# Mutating a minibinder against a Brevibacterium PqqD family protein

The target was a PqqD family protein from an unclassified Brevibacterium.

Target sequence: MPRKKDSSPKVHVVDTEYGQVLLNEADGAYLHLNATAALIKSRLDAGDDTDAIVRALVDEYDVDADTARRDVEAFCRALDEKGLR

Starting binder: MSEAIKRRINLVIRIIKTIQEIEEELGGYGPVNGAEIIIEEREDGSWGIRYKYLGPMPEELEEAAEEIVEEFEEDEEFQEEASEAYEEYRRENQ

Structure prediction before any mutation:
């Protein structure tokens, strides 16, 4: 299972001008998400599926859908590796 | 959020802000990415920074981030702030 149950120490999330900073108290490492990554994370947390997120990126940035989808999928894999989703 | 955690996050935000100013030169849709940041005490007592992008980034950006990290590591103000923030954290978590 790639996802852990939510019984761990708190993760602190701070919004910044350039994205987000997260601190997981358990491992002491900080995670920075740039602005587009933070948008994707916010939409995932709200329950949006990948198709909805891709459409949002296309609309916000006028990027082609194939590029946006590739980037969303890669970022989701990175989040899975960190236990953040 | 405790004061020790706020201090640690503020240190990291300063580093990120400097690096992100270079990333903004990419314009509209740039790489969807993030970085793992670790601030750690070296054997000689100084504080080091590891800034690792989660995914691939242009080589020029990685080199610029590395230079910025080195500048922070050489800054005596940063060294003092890191020492104080992490000593406070240790006290709260022992």
């Amino acid at each position: 299972m790639p996802r852990k149950k939510d019984s761990s120490p708190k993760v602190h999330v701070v919004d910044t001008e350039y994205g987000q900073v997260l601190l997981n108290e358990a491992d002491g490492a900080y995670l920075h998400l740039n602005a587009t990554a933070a948008l994707i994370k916010s939409r995932l947390d709200a329950g949006d599926d990948t198709d909805a997120i891709v459409r949002a990126l296309v609309d916000e940035y006028d990027v082609d859908a194939d590029t946006a989808r590739r980037d969303v999928e890669a970022f989701c894999r990175a989040l899975d590796e960190k236990g953040l989703r | 959020m405790s004061e020790a955690i706020k201090r640690r996050i503020n240190l990291v935000i300063r580093i990120i802000k400097t690096i992100q100013e270079i990333e903004e030169e990419l314009g509209g849709y740039g790489p969807v990415n993030g970085a793992e940041i670790i601030i750690e005490e070296r054997e000689d007592g100084s504080w080091g920074i590891r800034y690792k992008y989660l995914g691939p980034m242009p080589e020029e950006l990685e080199e610029a981030a590395e230079e910025i990290v080195e500048e922070f590591e050489e800054d005596e103000e940063f060294q003092e702030e890191a020492s104080e923030a992490y000593e406070e954290y240790r006290r709260e978590n022992q």

None of these binders was made or tested, so every structure and binding effect below is a prediction.

## E36H/L54E

Relative to the baseline (the best design so far, here the starting binder), E36H/L54E was predicted to make a far poorer binder. E36, on the binder's first strand, had formed a salt bridge with target K82 and touched target A29. Loop residue L54 had rested against target L31.

The mutant could not be placed on the target with confidence, so its contacts are unknown. Removing a charge pair and making a hydrophobic contact acidic could both be costly, but their effects could not be separated. Both mutations were dropped.

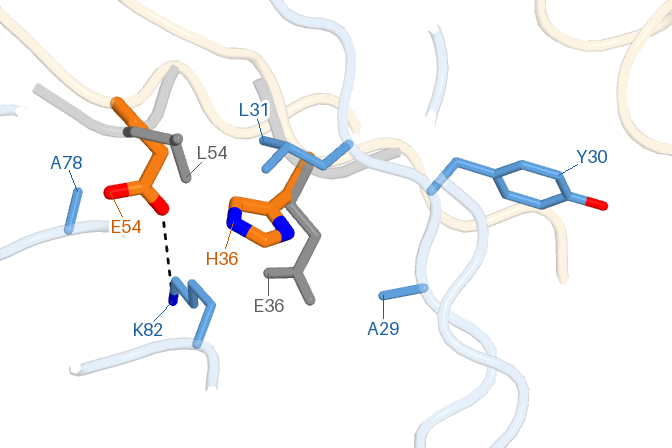
E36H/L54E near target A29, L31 and K82, with old side chains in gray, new ones in orange and target residues in blue. The close-ups each come from a single predicted structure, whose polar contacts are dashed; the text counts only contacts that most of the models share.

## N33Q/A35V

With N33Q/A35V, the modelled binder held the target less firmly. Both positions lie on the first strand, which paired with a target strand through backbone hydrogen bonds: binder 33 to target N34, and binder 35 to target H32.

That pairing survived, but Q33 lacked an additional backbone-mediated hydrogen bond that N33 had made to target N34. Farther along, binder I37 lost its side-chain contact with target Y30. The larger residues may have fitted the strand edge less comfortably, and neither was kept.

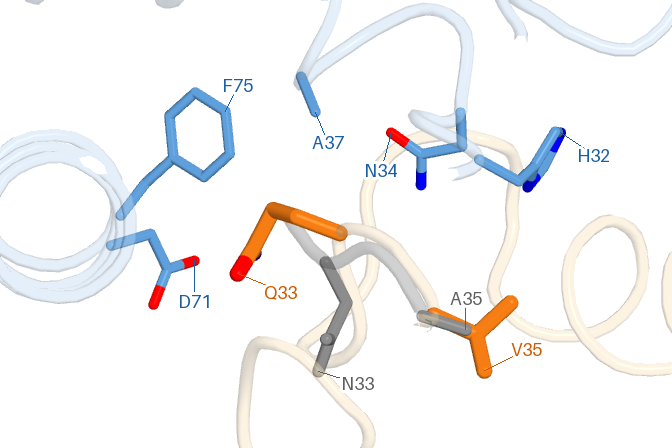
N33Q/A35V beside target H32, N34 and F75.

## G34S

With G34S, the predicted association with the target seemed to deteriorate. The glycine, in the same binder strand, had only grazed target H32, L33 and N34. Serine reached target L33 and F75, while binder Q20 lost its hydrogen bond to target H32.

L33 and F75 are hydrophobic, so a likely explanation is that serine brought a hydroxyl into a greasy spot while covering little of it. The baseline stayed as it was.

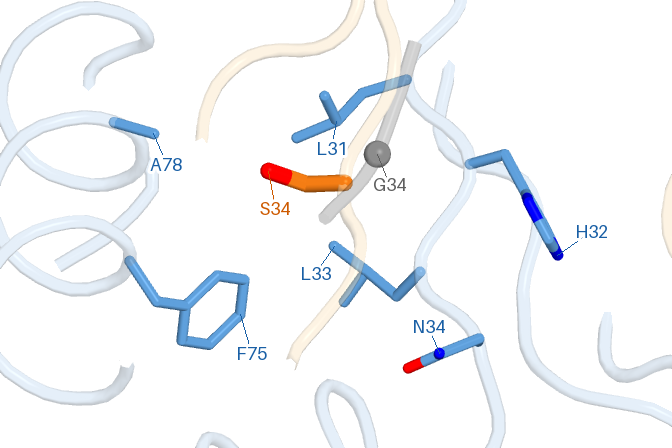
G34S with target H32, L33, F75 and A78 around it.

## Y29M/G34D

Y29M/G34D made the binder a poorer predicted partner than the baseline. Y29, in the loop before the first strand, had lain against target Y61 and V63 and hydrogen-bonded to target D71. Methionine found no lasting contact there.

Binder D34 touched target L33, placing a carboxylate beside a hydrocarbon side chain, where shedding water is expensive. Either mutation could account for the decline, and the pair was discarded.

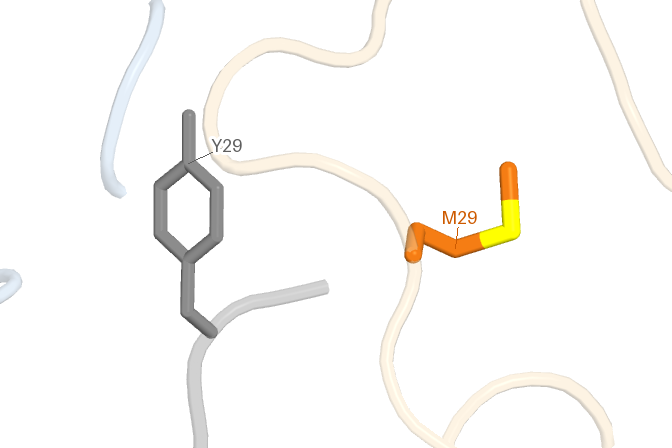
Y29M, with the old binder laid onto the new pose and no target residue close enough to draw.

## N33I

The binder was predicted to hold the target less firmly with N33I. Isoleucine preserved the strand pairing with target N34 and added a contact with target F75. However, the additional hydrogen bond to N34 disappeared, and binder Q20 came away from target H32.

The new hydrophobic contact apparently did not compensate, perhaps because a branched side chain sits awkwardly at this end of the strand. N33 remained in the baseline.

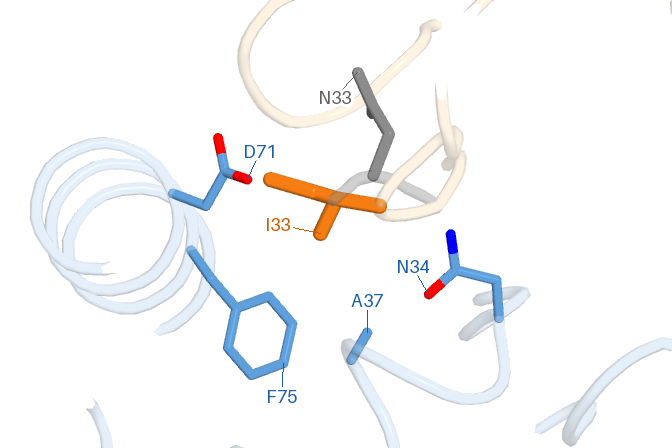
N33I next to target N34, A37 and F75.

## R8F

With R8F, the computed association seemed to hold. R8, on the binder's first helix, had touched target L23 and Y30 and hydrogen-bonded to Y30. Phenylalanine stayed against Y30 and reached target P2, giving up the hydrogen bond and the L23 contact.

The even result suggests that the arginine's hydrogen bond was dispensable, or that the new nonpolar contacts offset it. With no clear gain, R8F was not adopted.

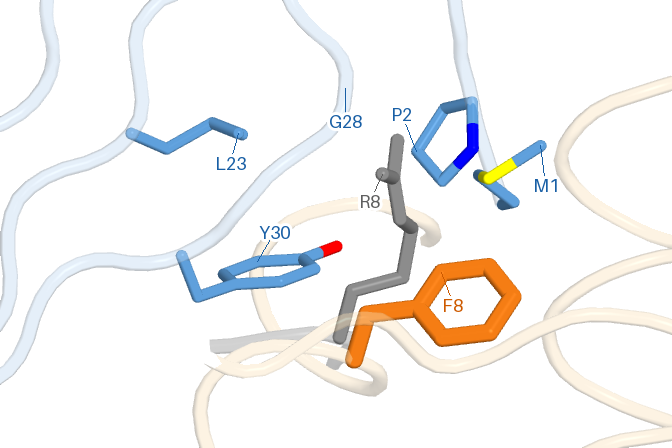
R8F among target P2, L23 and Y30.

## I16L/N33G

Against the baseline, I16L/N33G gave a poorer predicted binder. L16, on the first helix, touched target H32 as isoleucine had, and G33 retained the hydrogen bonds to target N34. Elsewhere, binder Q20 lost hold of H32, and binder K52 ended up near the like-charged target K82.

The contacts at the mutated sites did not explain the result. Charge repulsion or a more flexible strand may have contributed. Neither mutation was carried forward.

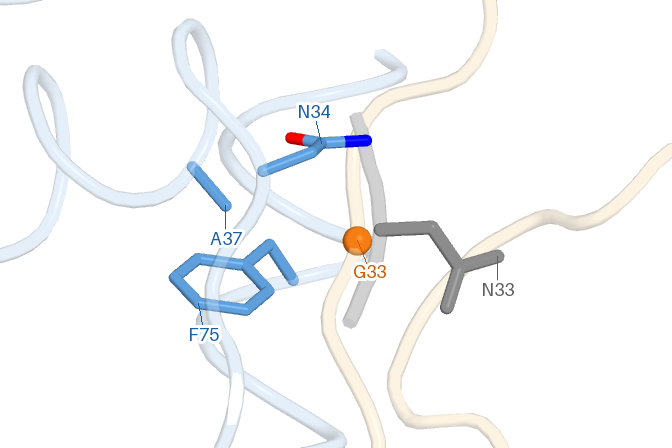
N33G near target N34, A37 and F75.

## P31L/G55M

With P31L/G55M, the modelled binder held the target more firmly. Both mutations were in loops. Binder P31 had offered only a backbone hydrogen bond to target N34. Leucine kept it, added one to target T36, and settled against target T36, Y61 and V63.

Binder G55 had made no consistent contact, whereas methionine lay across D71, A74 and F75 on a target helix. Both new side chains covered additional, largely nonpolar surface, which probably drove the gain, though the share of each was unclear. This mutant became the baseline.

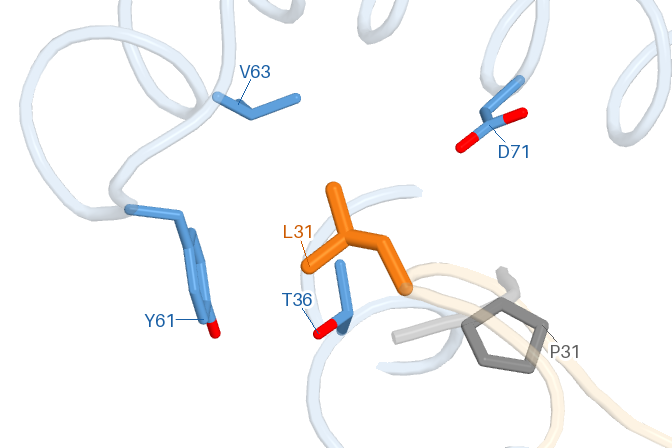
P31L with target T36, Y61, V63 and D71.

## I5L/I16R

With I5L/I16R, the modelled association seemed to weaken. On the binder's first helix, I5 had touched target H12, L23 and E25, but leucine reached only L23. Binder M1 also let go of H12, and binder I9 of L23.

R16 maintained the contact with target H32 and added a hydrogen bond to it, while the bond from binder Q20 to H32 vanished. The mutant thus seemed to swap one polar bond for another while loosening the helix's grip on the target's strands. It was set aside.

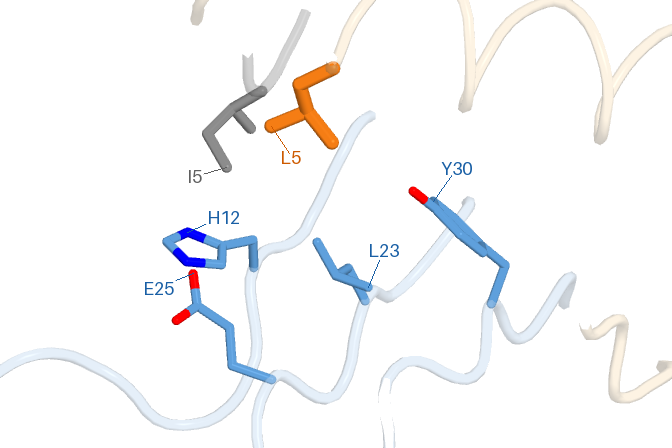
I5L near target H12, L23 and E25.

## G34L

Relative to the baseline, G34L was predicted to make a better binder. Where glycine had merely brushed target H32 and L33, leucine nestled against target L33 and F75. Binder E36 also gained a contact with target L31.

Serine had reached the same pair of residues in an earlier baseline and fared worse, which suggests that this site rewards hydrophobic bulk. The gain came even though binder Q20 lost its hydrogen bond to H32, so that bond was evidently not essential. G34L joined the baseline.

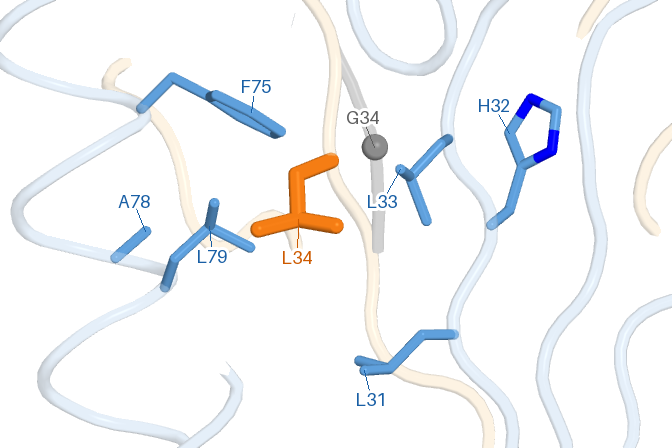
G34L facing target L33, F75, A78 and L79.

## L31Y/I38W

With L31Y/I38W, the binder's predicted hold on the target was far weaker. In the loop, binder L31 had touched target T36 and Y61 and made backbone hydrogen bonds to N34 and T36. Tyrosine retained only the bond to N34.

On the strand, binder I38 had leaned on target A29, but tryptophan only skimmed G28 and A29. Contacts along the first helix shifted too. Both aromatics made less contact than the smaller residues they replaced, suggesting that one or both did not fit. Neither was retained.

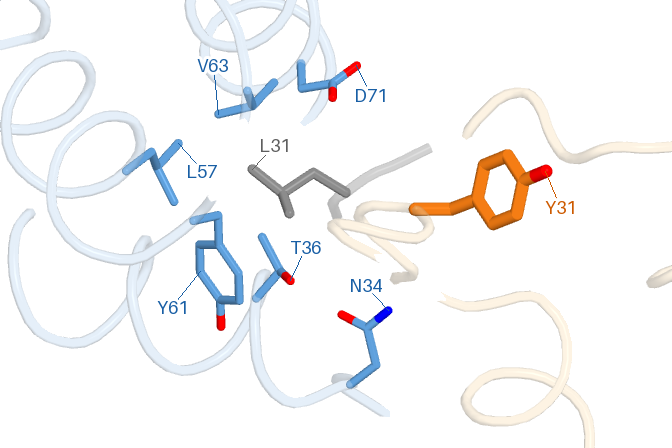
L31Y near target N34, T36, Y61 and V63.

## N33S/I39L

With N33S/I39L, the predicted association seemed to improve. Binder S33 made the same hydrogen bonds and contact with target N34 as asparagine had. Position 39, farther along the strand, had no persistent target contact with either side chain. The only addition was between binder I16 and target V21.

These contacts did little to explain the gain. Serine may suit the start of the strand, or leucine may subtly adjust the binder's fold. Both entered the baseline.

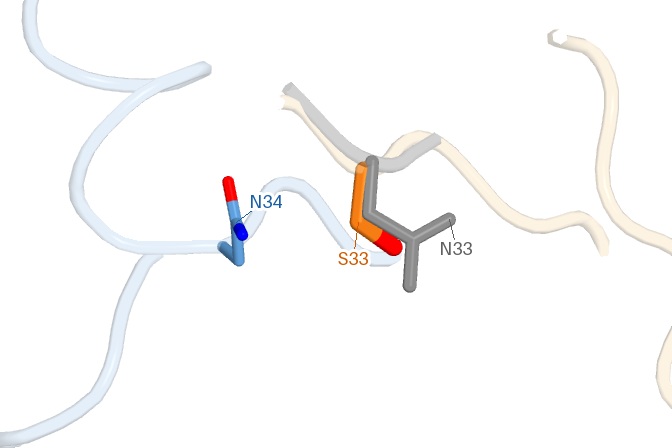
N33S beside target N34.

## G28A/E40T

Compared with the baseline, G28A/E40T gave a roughly equivalent binder in the predictions. Neither loop position 28 nor strand position 40 engaged the target consistently, before or after, although binder I37 picked up a contact with target L31. A neutral result was unsurprising for residues outside the interface, and the baseline was unchanged.

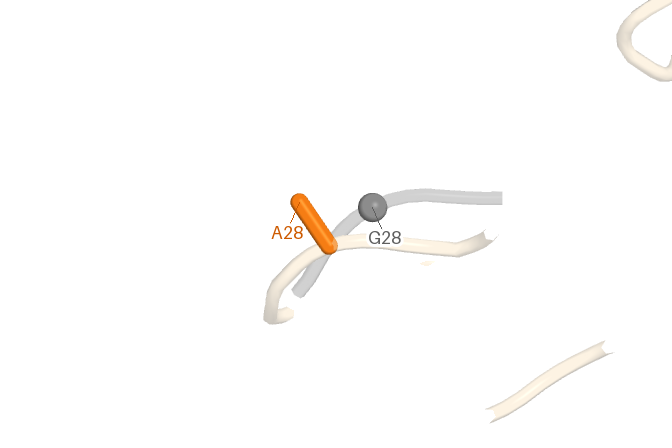
G28A, with no target residue near enough to be drawn.

## I13F/V32K

With I13F/V32K, the modelled binder held the target far less firmly. Loop residue V32 had sat among target T36, A37, I40, D71 and F75. Lysine formed a salt bridge with D71 and reached target L57, but lost A37 and F75. Binder L34 and M55 also pulled away from target A78 and A74, respectively.

On the first helix, I13 had been in only light contact, while F13 pressed on target V14 and V21 and binder I9 lost V14. A charge in a mostly hydrophobic pocket is the likelier culprit, salt bridge notwithstanding, but V32K was never tested alone. Both mutations were dropped.

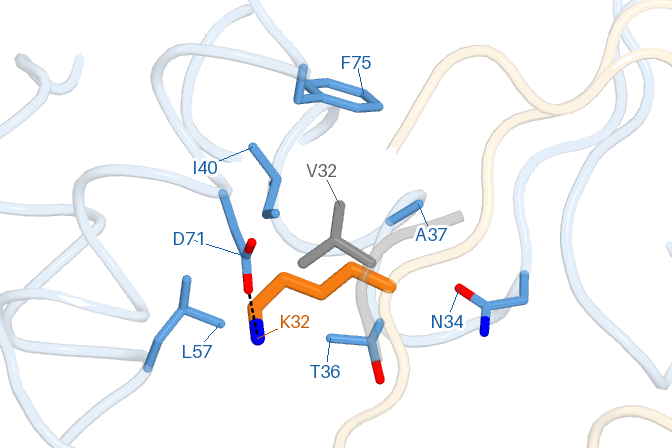
V32K among target T36, A37, I40, L57, D71 and F75.

## Y29H

With Y29H, the association appeared to hold in the model. By this point binder Y29 touched only target Y61, and histidine did the same. Nearby, binder S33 exchanged a close contact with target N34 for a hydrogen bond. The smaller ring seemed sufficient for this loop position, but it offered no clear advantage, so Y29 stayed.

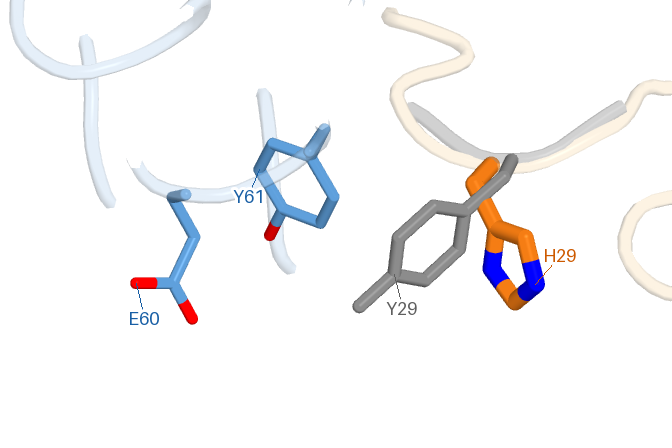
Y29H beside target E60 and Y61.

## L31P/S33I

Relative to the baseline, L31P/S33I was predicted to make a poorer binder. Restoring proline at binder position 31 removed the backbone hydrogen bond to target T36. I33 kept the interactions serine had made with target N34, but its neighbour, binder L34, lost target A78.

The result agreed with the earlier decline for isoleucine at 33 and the earlier gain that included leucine at 31, without isolating either. The baseline kept L31 and S33.

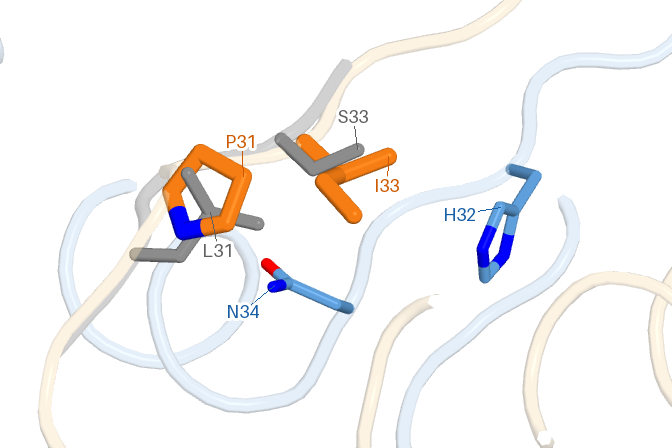
L31P/S33I near target H32 and N34.

## A35Y

With A35Y, the binder was computed to hold the target less firmly. Tyrosine preserved the strand's backbone pairing with target H32, and added both a side-chain contact and a hydrogen bond to it. However, binder L34 lost target A78, and binder I37 lost its side-chain contact with target Y30.

The I37 contact had also gone in the mutant containing A35V. Bulk at 35 may therefore nudge the strand away from the hydrophobic contacts on either side. Alanine was retained.

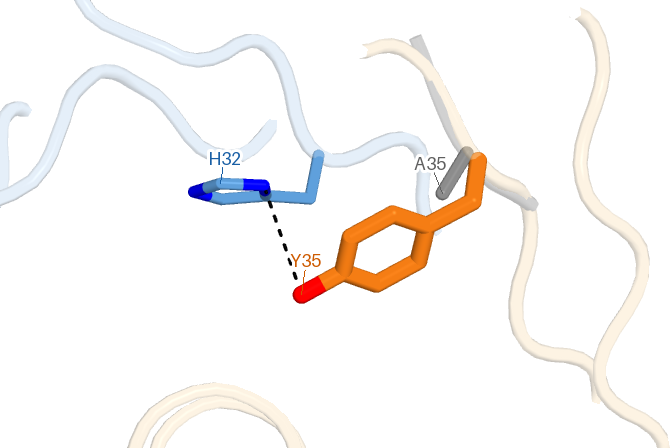
A35Y against target H32.

## R8V

With R8V, the predicted association seemed to hold steady. In this baseline, binder R8 only grazed target Y30, and valine made fuller contact with it. As with phenylalanine, the replacement mattered little, suggesting that this helix position tolerates quite different side chains. R8V was not adopted.

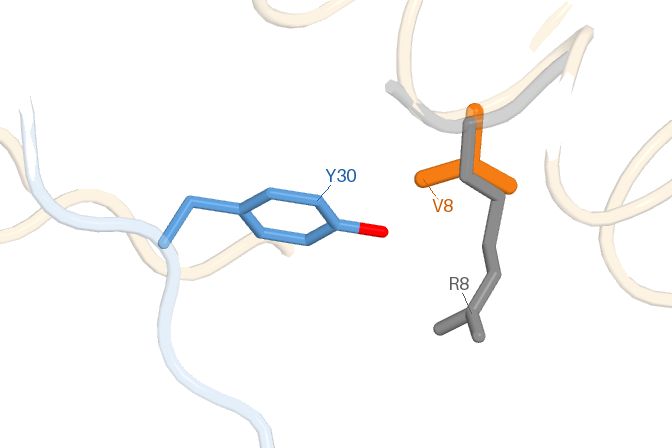
R8V next to target Y30.

## The final design

The best design carried P31L, N33S, G34L, I39L and G55M. It was predicted to bind far better than the starting binder, and its interface was modelled with confidence.

Final sequence: MSEAIKRRINLVIRIIKTIQEIEEELGGYGLVSLAEIILEEREDGSWGIRYKYLMPMPEELEEAAEEIVEEFEEDEEFQEEASEAYEEYRRENQ

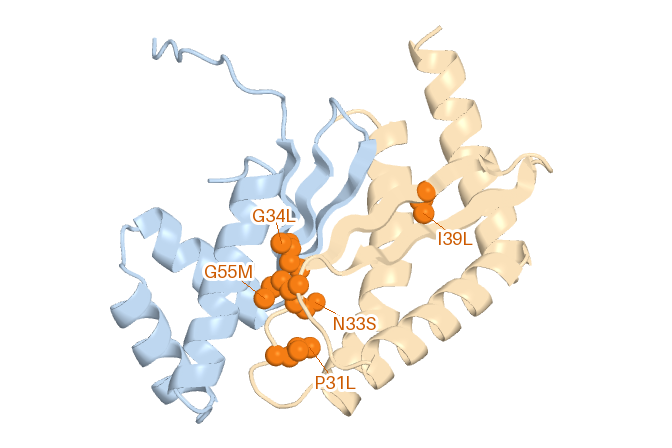
The final complex, with the target in pale blue, the binder in pale orange and the side chains that differ from the start as orange spheres.

## What this target wants

The predictions favored a binder strand whose backbone at 33, 35 and 37 pairs with target N34, H32 and Y30. Serine at 33 and alanine at 35 suited it, whereas mutants with isoleucine, glutamine or glycine at 33, or larger residues at 35, fared worse.

Around that strand, the models favored nonaromatic hydrophobic side chains. The clearest case was leucine at 34, against target L33, F75 and A78. The best design also had valine at 32 in the pocket by target A37, I40 and F75, leucine at 31 near target T36, and methionine at 55 over target A74 and F75. Binder E36 supplied a salt bridge to target K82, with binder L54 alongside. On the first helix, I9, V12 and I16 covered target V14, L23, Y30, V21 and H32, while position 8 was forgiving.

The predictions argued against polar residues at 34. Lysine at 32, large aromatics at 31 and 38, and the loss of E36 and L54 also appear best avoided, though each was seen only in a double mutant. A new hydrogen bond or salt bridge did not rescue mutants that gave up hydrophobic contacts nearby.